# Substitutions in a nanobody against an IS4 family transposase

The surface this nanobody covers is a patch of helices and connecting loops, largely apolar but dotted with polar and charged side chains. It belongs to an IS4 family transposase from Paraburkholderia, and the sequence used may be just one domain of the protein.

Target: MFWLTMISRCAPQAPAEAAFTPTEIELLERIVPDLPLTAQAPPLLRNLIKVARLGGYLGRASDAPPGNTVVWRGMRRLTDIQLGYELALNRSG

Starting nanobody: DVQLQESGGGLVQAGGSLRLSCAASGSTDSIFIMGWWRQAPGKEREFVARIVGDDLTPLADSVKGRFTISIDSAENTLALQMNRLKPEDTAVYYCFAVDLRLYWGQGTQVTVSS

In silico complex, binder last:
């Protein structure tokens, strides 16, 4: 709990678009609900935590910050989800 | 407290190649994502490529098949190999890194002439 709050205060105002495409941000919003503590985090951190949670990060109060492995797994899952989403939008493929 | 330094920019004819480098120094062990953005005159910054871990390399559609991103973990150096360059690739290219904070380099100019 405290590390998420402290990191939010120490990682101000970075826009999510600095590290994520608009489509990735929209997909994360649709598929990973906010936890109460992360809902008011700066946009970059909020989305990074959502990616980590796709990769298996539990986000409990006592957990350490997400590590590289869970972020990498989450990004791979998001990439596969985006491929499926884009194929569905492009009806003839 | 990560510092990023870009190099490798310059003037090149259309169809040519450039290799950009970004050296990362400082507390680099926690970096999750590194990548490149670019900004052409009068335009907003545009995502180019990023690497997550050592083998997941998302690229912008406009550069797929022409650009390759890689990291040399022994030297903490991110590279962007740019092939078959076009005049519309002309921009300042910025290295970025993420470890729960966002770090930017100073930028390196790439100019592609007809």

The structures and binding effects described here may be plausible, but all were computed and none measured. Residues are numbered sequentially along each chain, not by an antibody scheme, and belong to the nanobody unless labelled as the target's.

In the starting model, CDR1 lay against target F20, L48 and the stretch around N68. CDR2 met target A19, E24, W72, M75 and R76, while CDR3 and several framework aromatics gathered around target A18, A19 and L44. This design was the first running best.

## G53I + V98R

The first candidate, pairing G53I in CDR2 with V98R in CDR3, underperformed in silico. G53 had grazed target W72 and V98 had rested against target L44, but the variant could not be placed reliably. A long, charged side chain may suit that leucine poorly, although the two substitutions were not tested separately.

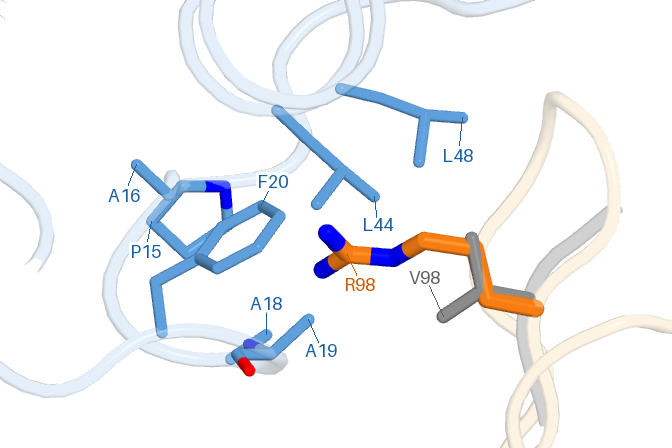
V98R laid onto the earlier pose, with the old side chain gray, the new one orange and target residues, including A19, L44 and L48, blue. Here and below, any dashes link polar atoms that lie close in one sampled model; some don't hold up in repeat predictions, and the text doesn't count them.

## R50V

R50V, in CDR2, was predicted to diminish binding. The arginine had formed a salt bridge with target E24 and a hydrogen bond to the backbone of target A19. Valine's side chain can make neither, which probably explains why no dependable complex emerged.

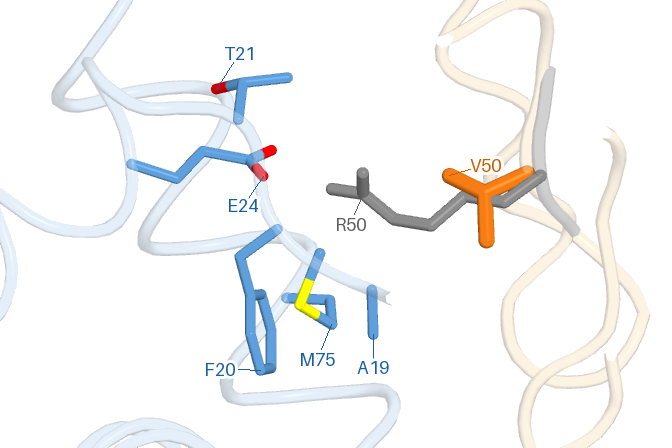
R50V laid onto the earlier pose, beside target A19, F20 and E24.

## R50N

Asparagine at the same position also underperformed in silico, leaving the binding mode uncertain. It can donate hydrogen bonds, but it is neutral and presumably too short to link target A19 and E24 as arginine had.

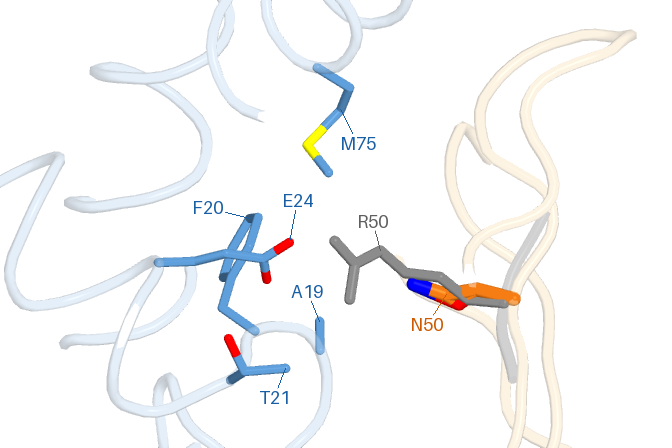
R50N superposed on the earlier pose, with target A19, T21 and E24.

## L102W

In CDR3, L102W diminished predicted binding. Leucine had fitted against target A14 and A18, whereas the tryptophan variant found no convincing placement. Alanines let a partner come close to the helix backbone, perhaps leaving too little room for an indole.

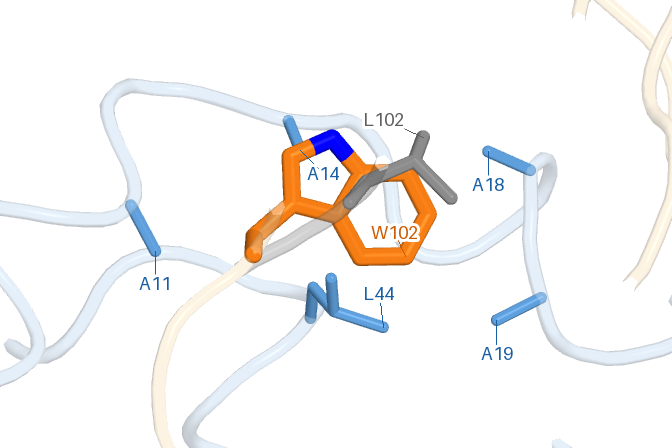
L102W with target A11, A14, A18 and L44.

## R50H

The R50H candidate underperformed the starting design in silico and gave no trustworthy model. Histidine is shorter than arginine and mostly uncharged at neutral pH, so it was likely a poor partner for target E24.

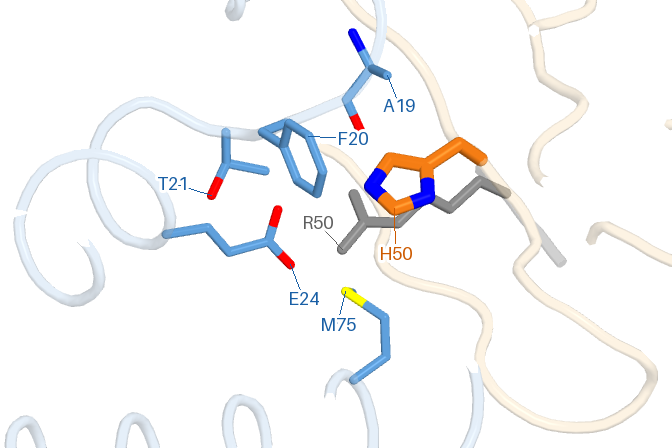
R50H near target A19, E24 and M75.

## R101P

Placing proline in CDR3 with R101P was predicted to diminish binding. R101 had only brushed target C10 and A11, so lost contacts hardly explain why the pose became uncertain. Proline removes a backbone NH and restricts the chain, and it may have distorted the loop.

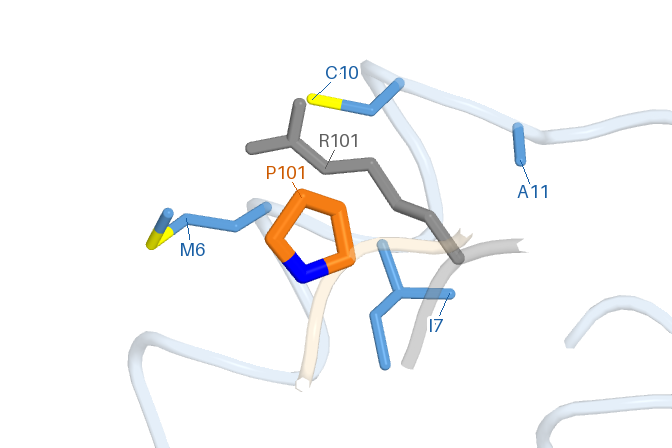
R101P alongside target I7, C10 and A11.

## V98Y

V98Y underperformed in silico, so the starting design remained the running best. Valine's compact contact with target L44 gave way to an unresolved binding mode, suggesting that this part of CDR3 had little space for an aromatic ring.

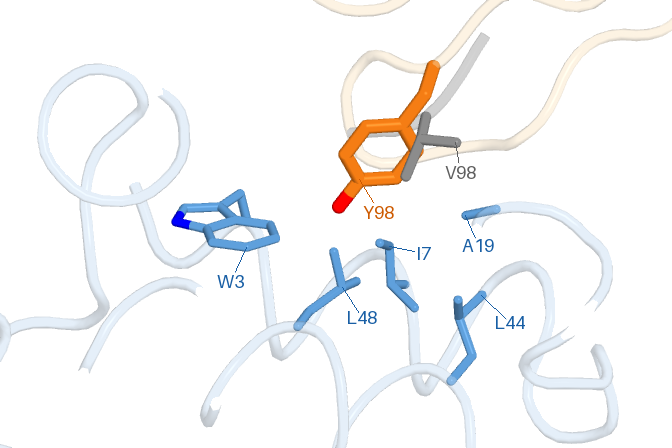
V98Y among target A19, L44 and L48.

## L56P

L56P, in CDR2, was predicted to boost binding greatly and became the running best. Leucine had lain against target M75 and R76, while proline made no persistent target contact. The salt bridge from D55 to target R76 also disappeared, as did the contact of W37 with target E17. In exchange, I33 reached target A19 and L100 reached target L45. Proline may have altered how the nanobody sat, but these contacts do not readily explain so large a gain.

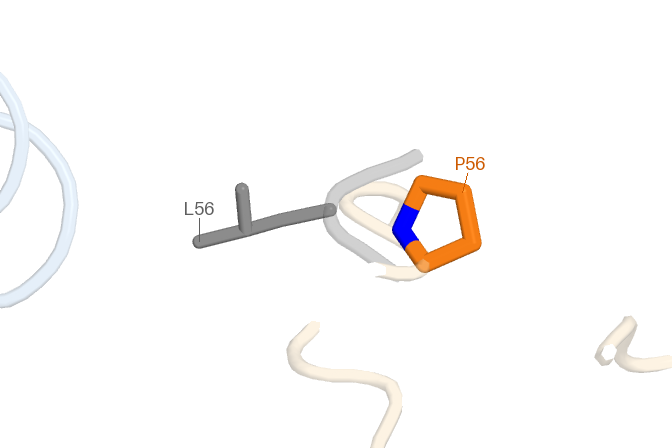
L56P, with the old binder laid onto the new pose and no target residue near enough to draw.

## P58Y + L100F

Added to the L56P design, P58Y in CDR2 and L100F in CDR3 together underperformed in silico. Tyrosine met target T21 just as proline had. Phenylalanine kept leucine's contacts with target W3, I7, L45 and P65 and added target L48 and P66. The broader packing offers no explanation for the decline, and neither substitution can be blamed alone.

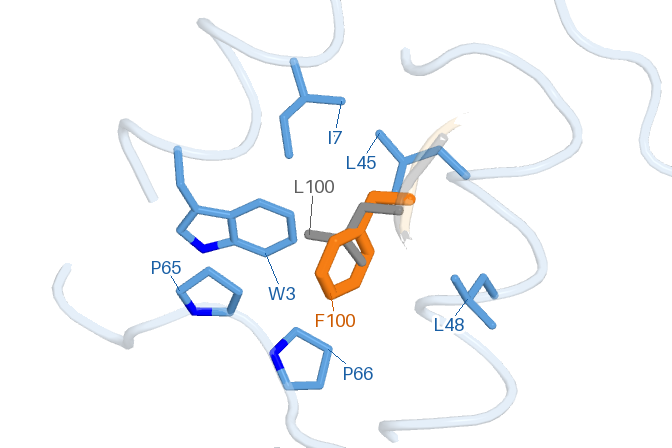
L100F with target W3, I7, L45, L48, P65 and P66.

## F32K

F32K, in CDR1, outperformed the running best in silico and was carried forward with L56P. Lysine gave up phenylalanine's contact with target L48 but still lay along target G67, N68 and V71. It added a hydrogen bond to target N68 and a backbone hydrogen bond to target W72. Its aliphatic stem and polar tip plausibly suited this mixed surface.

The pose also shifted, so the benefit may have been distributed. I31 gained a backbone hydrogen bond to target N68, R101 met target C10, and L102 bonded backbone to backbone with target A11, while L100 left target W3.

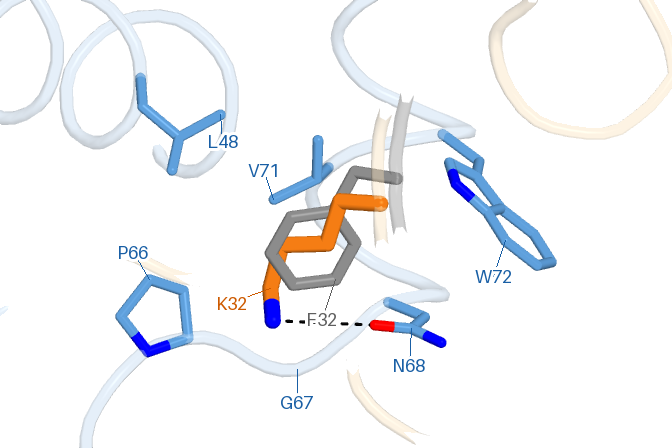
F32K with target L48, G67, N68, V71 and W72.

## P58Q

P58Q left predicted binding essentially unchanged and was not kept. Glutamine settled against target T21, which proline by now only skimmed, but the closer contact brought no evident benefit.

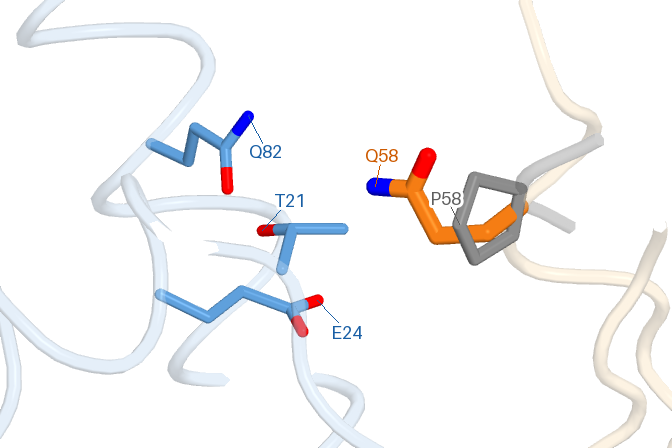
P58Q near target T21, E24 and Q82.

## K32V

K32V roughly matched the running best in silico and did not replace it. Valine kept the packing against target N68 and V71 and the backbone hydrogen bond to target W72, but lost the hydrogen bond to target N68. As the pose moved, L100 picked up target W3 and I7, while CDR3 lost contacts with target C10 and A11. These changes may have offset each other, and a positive charge at position 32 appeared dispensable.

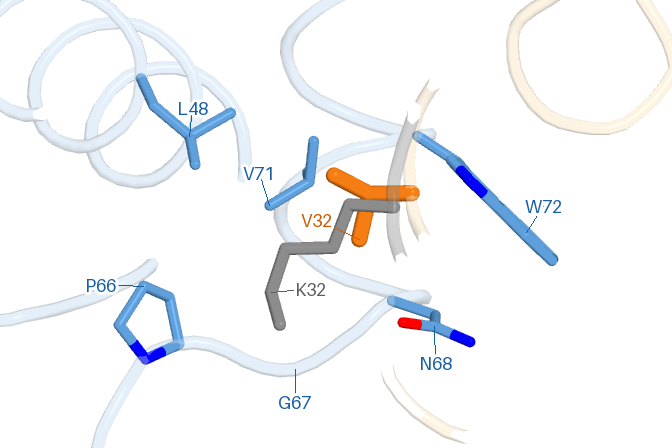
K32V beside target N68, V71 and W72.

## R50M

R50M was predicted to diminish binding severely, and the nanobody could not be positioned with confidence. Methionine approaches arginine's length but cannot reproduce its bonds to target E24 and A19. Taken with the other replacements here, this pointed to the guanidinium group as the important feature.

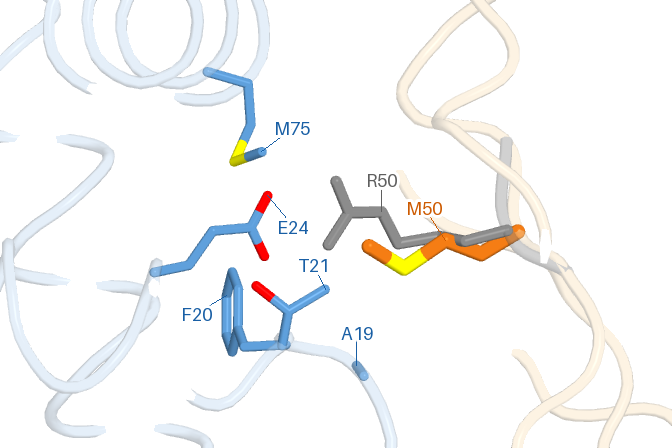
R50M laid onto the earlier pose, near target A19, F20 and E24.

## D29S + K32N

Two CDR1 substitutions, D29S and K32N, made no appreciable difference to predicted binding and were set aside. Position 29 kept its backbone hydrogen bond to target N68. Asparagine, like lysine, bonded to target N68 and W72 and touched target V71. The pose shifted, with CDR3 trading contacts at target C10 and A11 for target W3 and I7, apparently an even exchange.

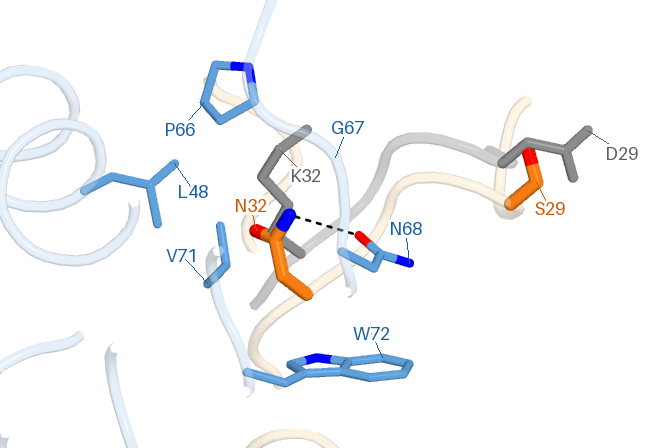
D29S + K32N with target G67, N68, V71 and W72.

## P56L + P58L

Reverting position 56 with P56L while introducing P58L boosted predicted binding, giving a new running best. L56 lay against target W72, M75 and R76, while L58, like the proline before it, scarcely reached target T21. D55 now packed against target W72 and hydrogen-bonded to it, as K32 lost its backbone bond to that residue. Framework W104 exchanged target R9 and A11 for target M6.

Better coverage of target W72 may have helped, but neither substitution was isolated in this background. Since removing L56 had earlier been very favorable, its value probably depended on the residues at 32 or 58.

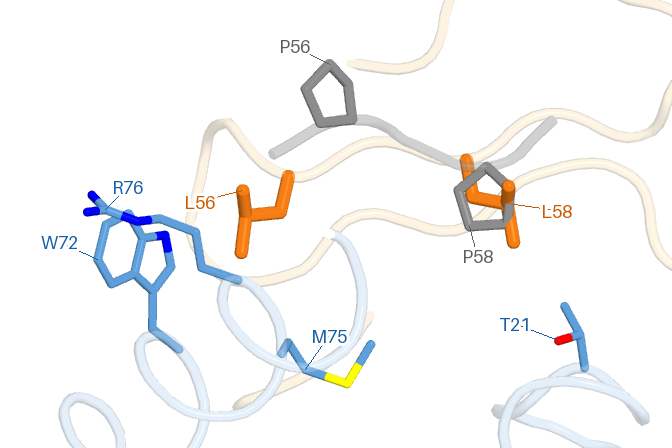
P56L + P58L, with the old binder laid onto the new pose, beside target T21, W72, M75 and R76.

## D29N

D29N was neutral in silico, so aspartate stayed. Both residues made the same backbone hydrogen bond to target N68, consistent with a contact that depends little on the side chain at 29.

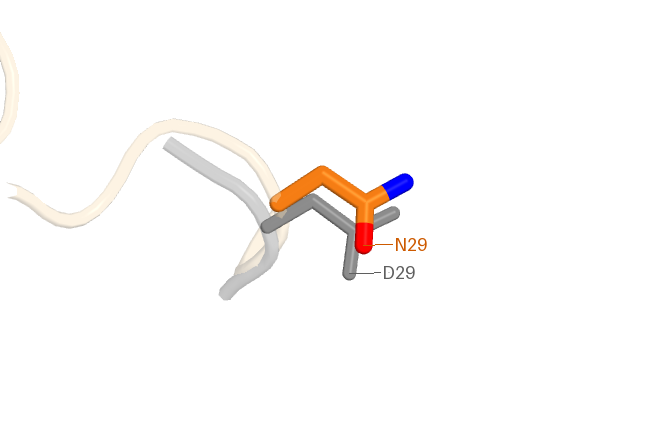
D29N, with no target residue close enough to be shown.

## V98Y + L100R

Combining V98Y and L100R in CDR3 gave a candidate that underperformed badly in silico. V98 had contacted target L44, and L100 had contacted target L45, P65 and P66, but the variant yielded no reliable complex. V98Y had already been unfavorable alone. A charge against this apolar patch may have added to the damage, though L100R was never tested by itself.

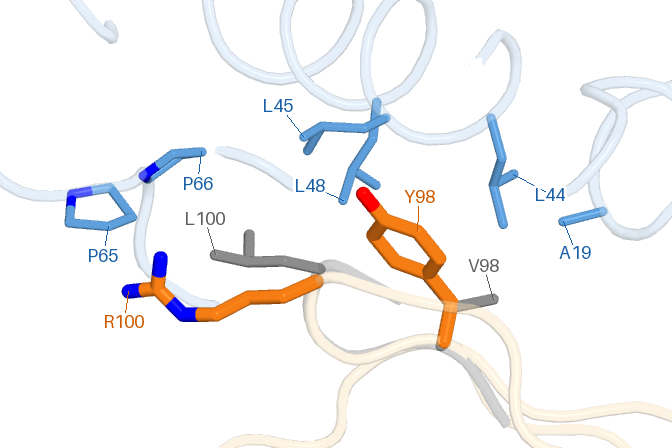
V98Y + L100R laid onto the earlier pose, with target L44, L45, P65 and P66.

## The overall best: F32K + P58L

The best design came from the P56L + P58L candidate. With position 56 back to leucine, it differed from the start only by F32K + P58L, yet it far outperformed the start in silico and had a confidently predicted interface.

Final nanobody: DVQLQESGGGLVQAGGSLRLSCAASGSTDSIKIMGWWRQAPGKEREFVARIVGDDLTLLADSVKGRFTISIDSAENTLALQMNRLKPEDTAVYYCFAVDLRLYWGQGTQVTVSS

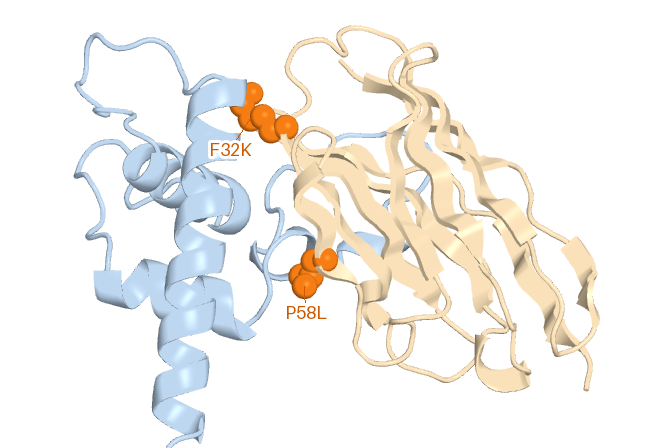
The whole final complex, with the target pale blue, the nanobody pale orange and the F32K and P58L side chains as orange spheres.

## What this target wants from a binder

The predictions favor a polar anchor amid close apolar packing. The anchor is arginine at 50, linking target E24 to the backbone of target A19. In CDR3 they favor aliphatic side chains of modest size: valine at 98 against target L44, leucine at 100 against target L45, P65 and P66, and leucine at 102 against target A14 and A18. I33, W37, V52 and F96 also contributed contacts but were never varied.

At 32, facing target N68, lysine was preferred to phenylalanine, with valine and asparagine (the latter alongside D29S) doing about as well as lysine. Position 29 tolerated small polar residues. Leucines at 56 and 58 were favored as a pair in the presence of K32, with L56 covering target W72, M75 and R76.

The predictions argue against replacing R50, putting bulky residues at 98 or 102, introducing proline at 101 and, less certainly, placing charge at 98 or 100.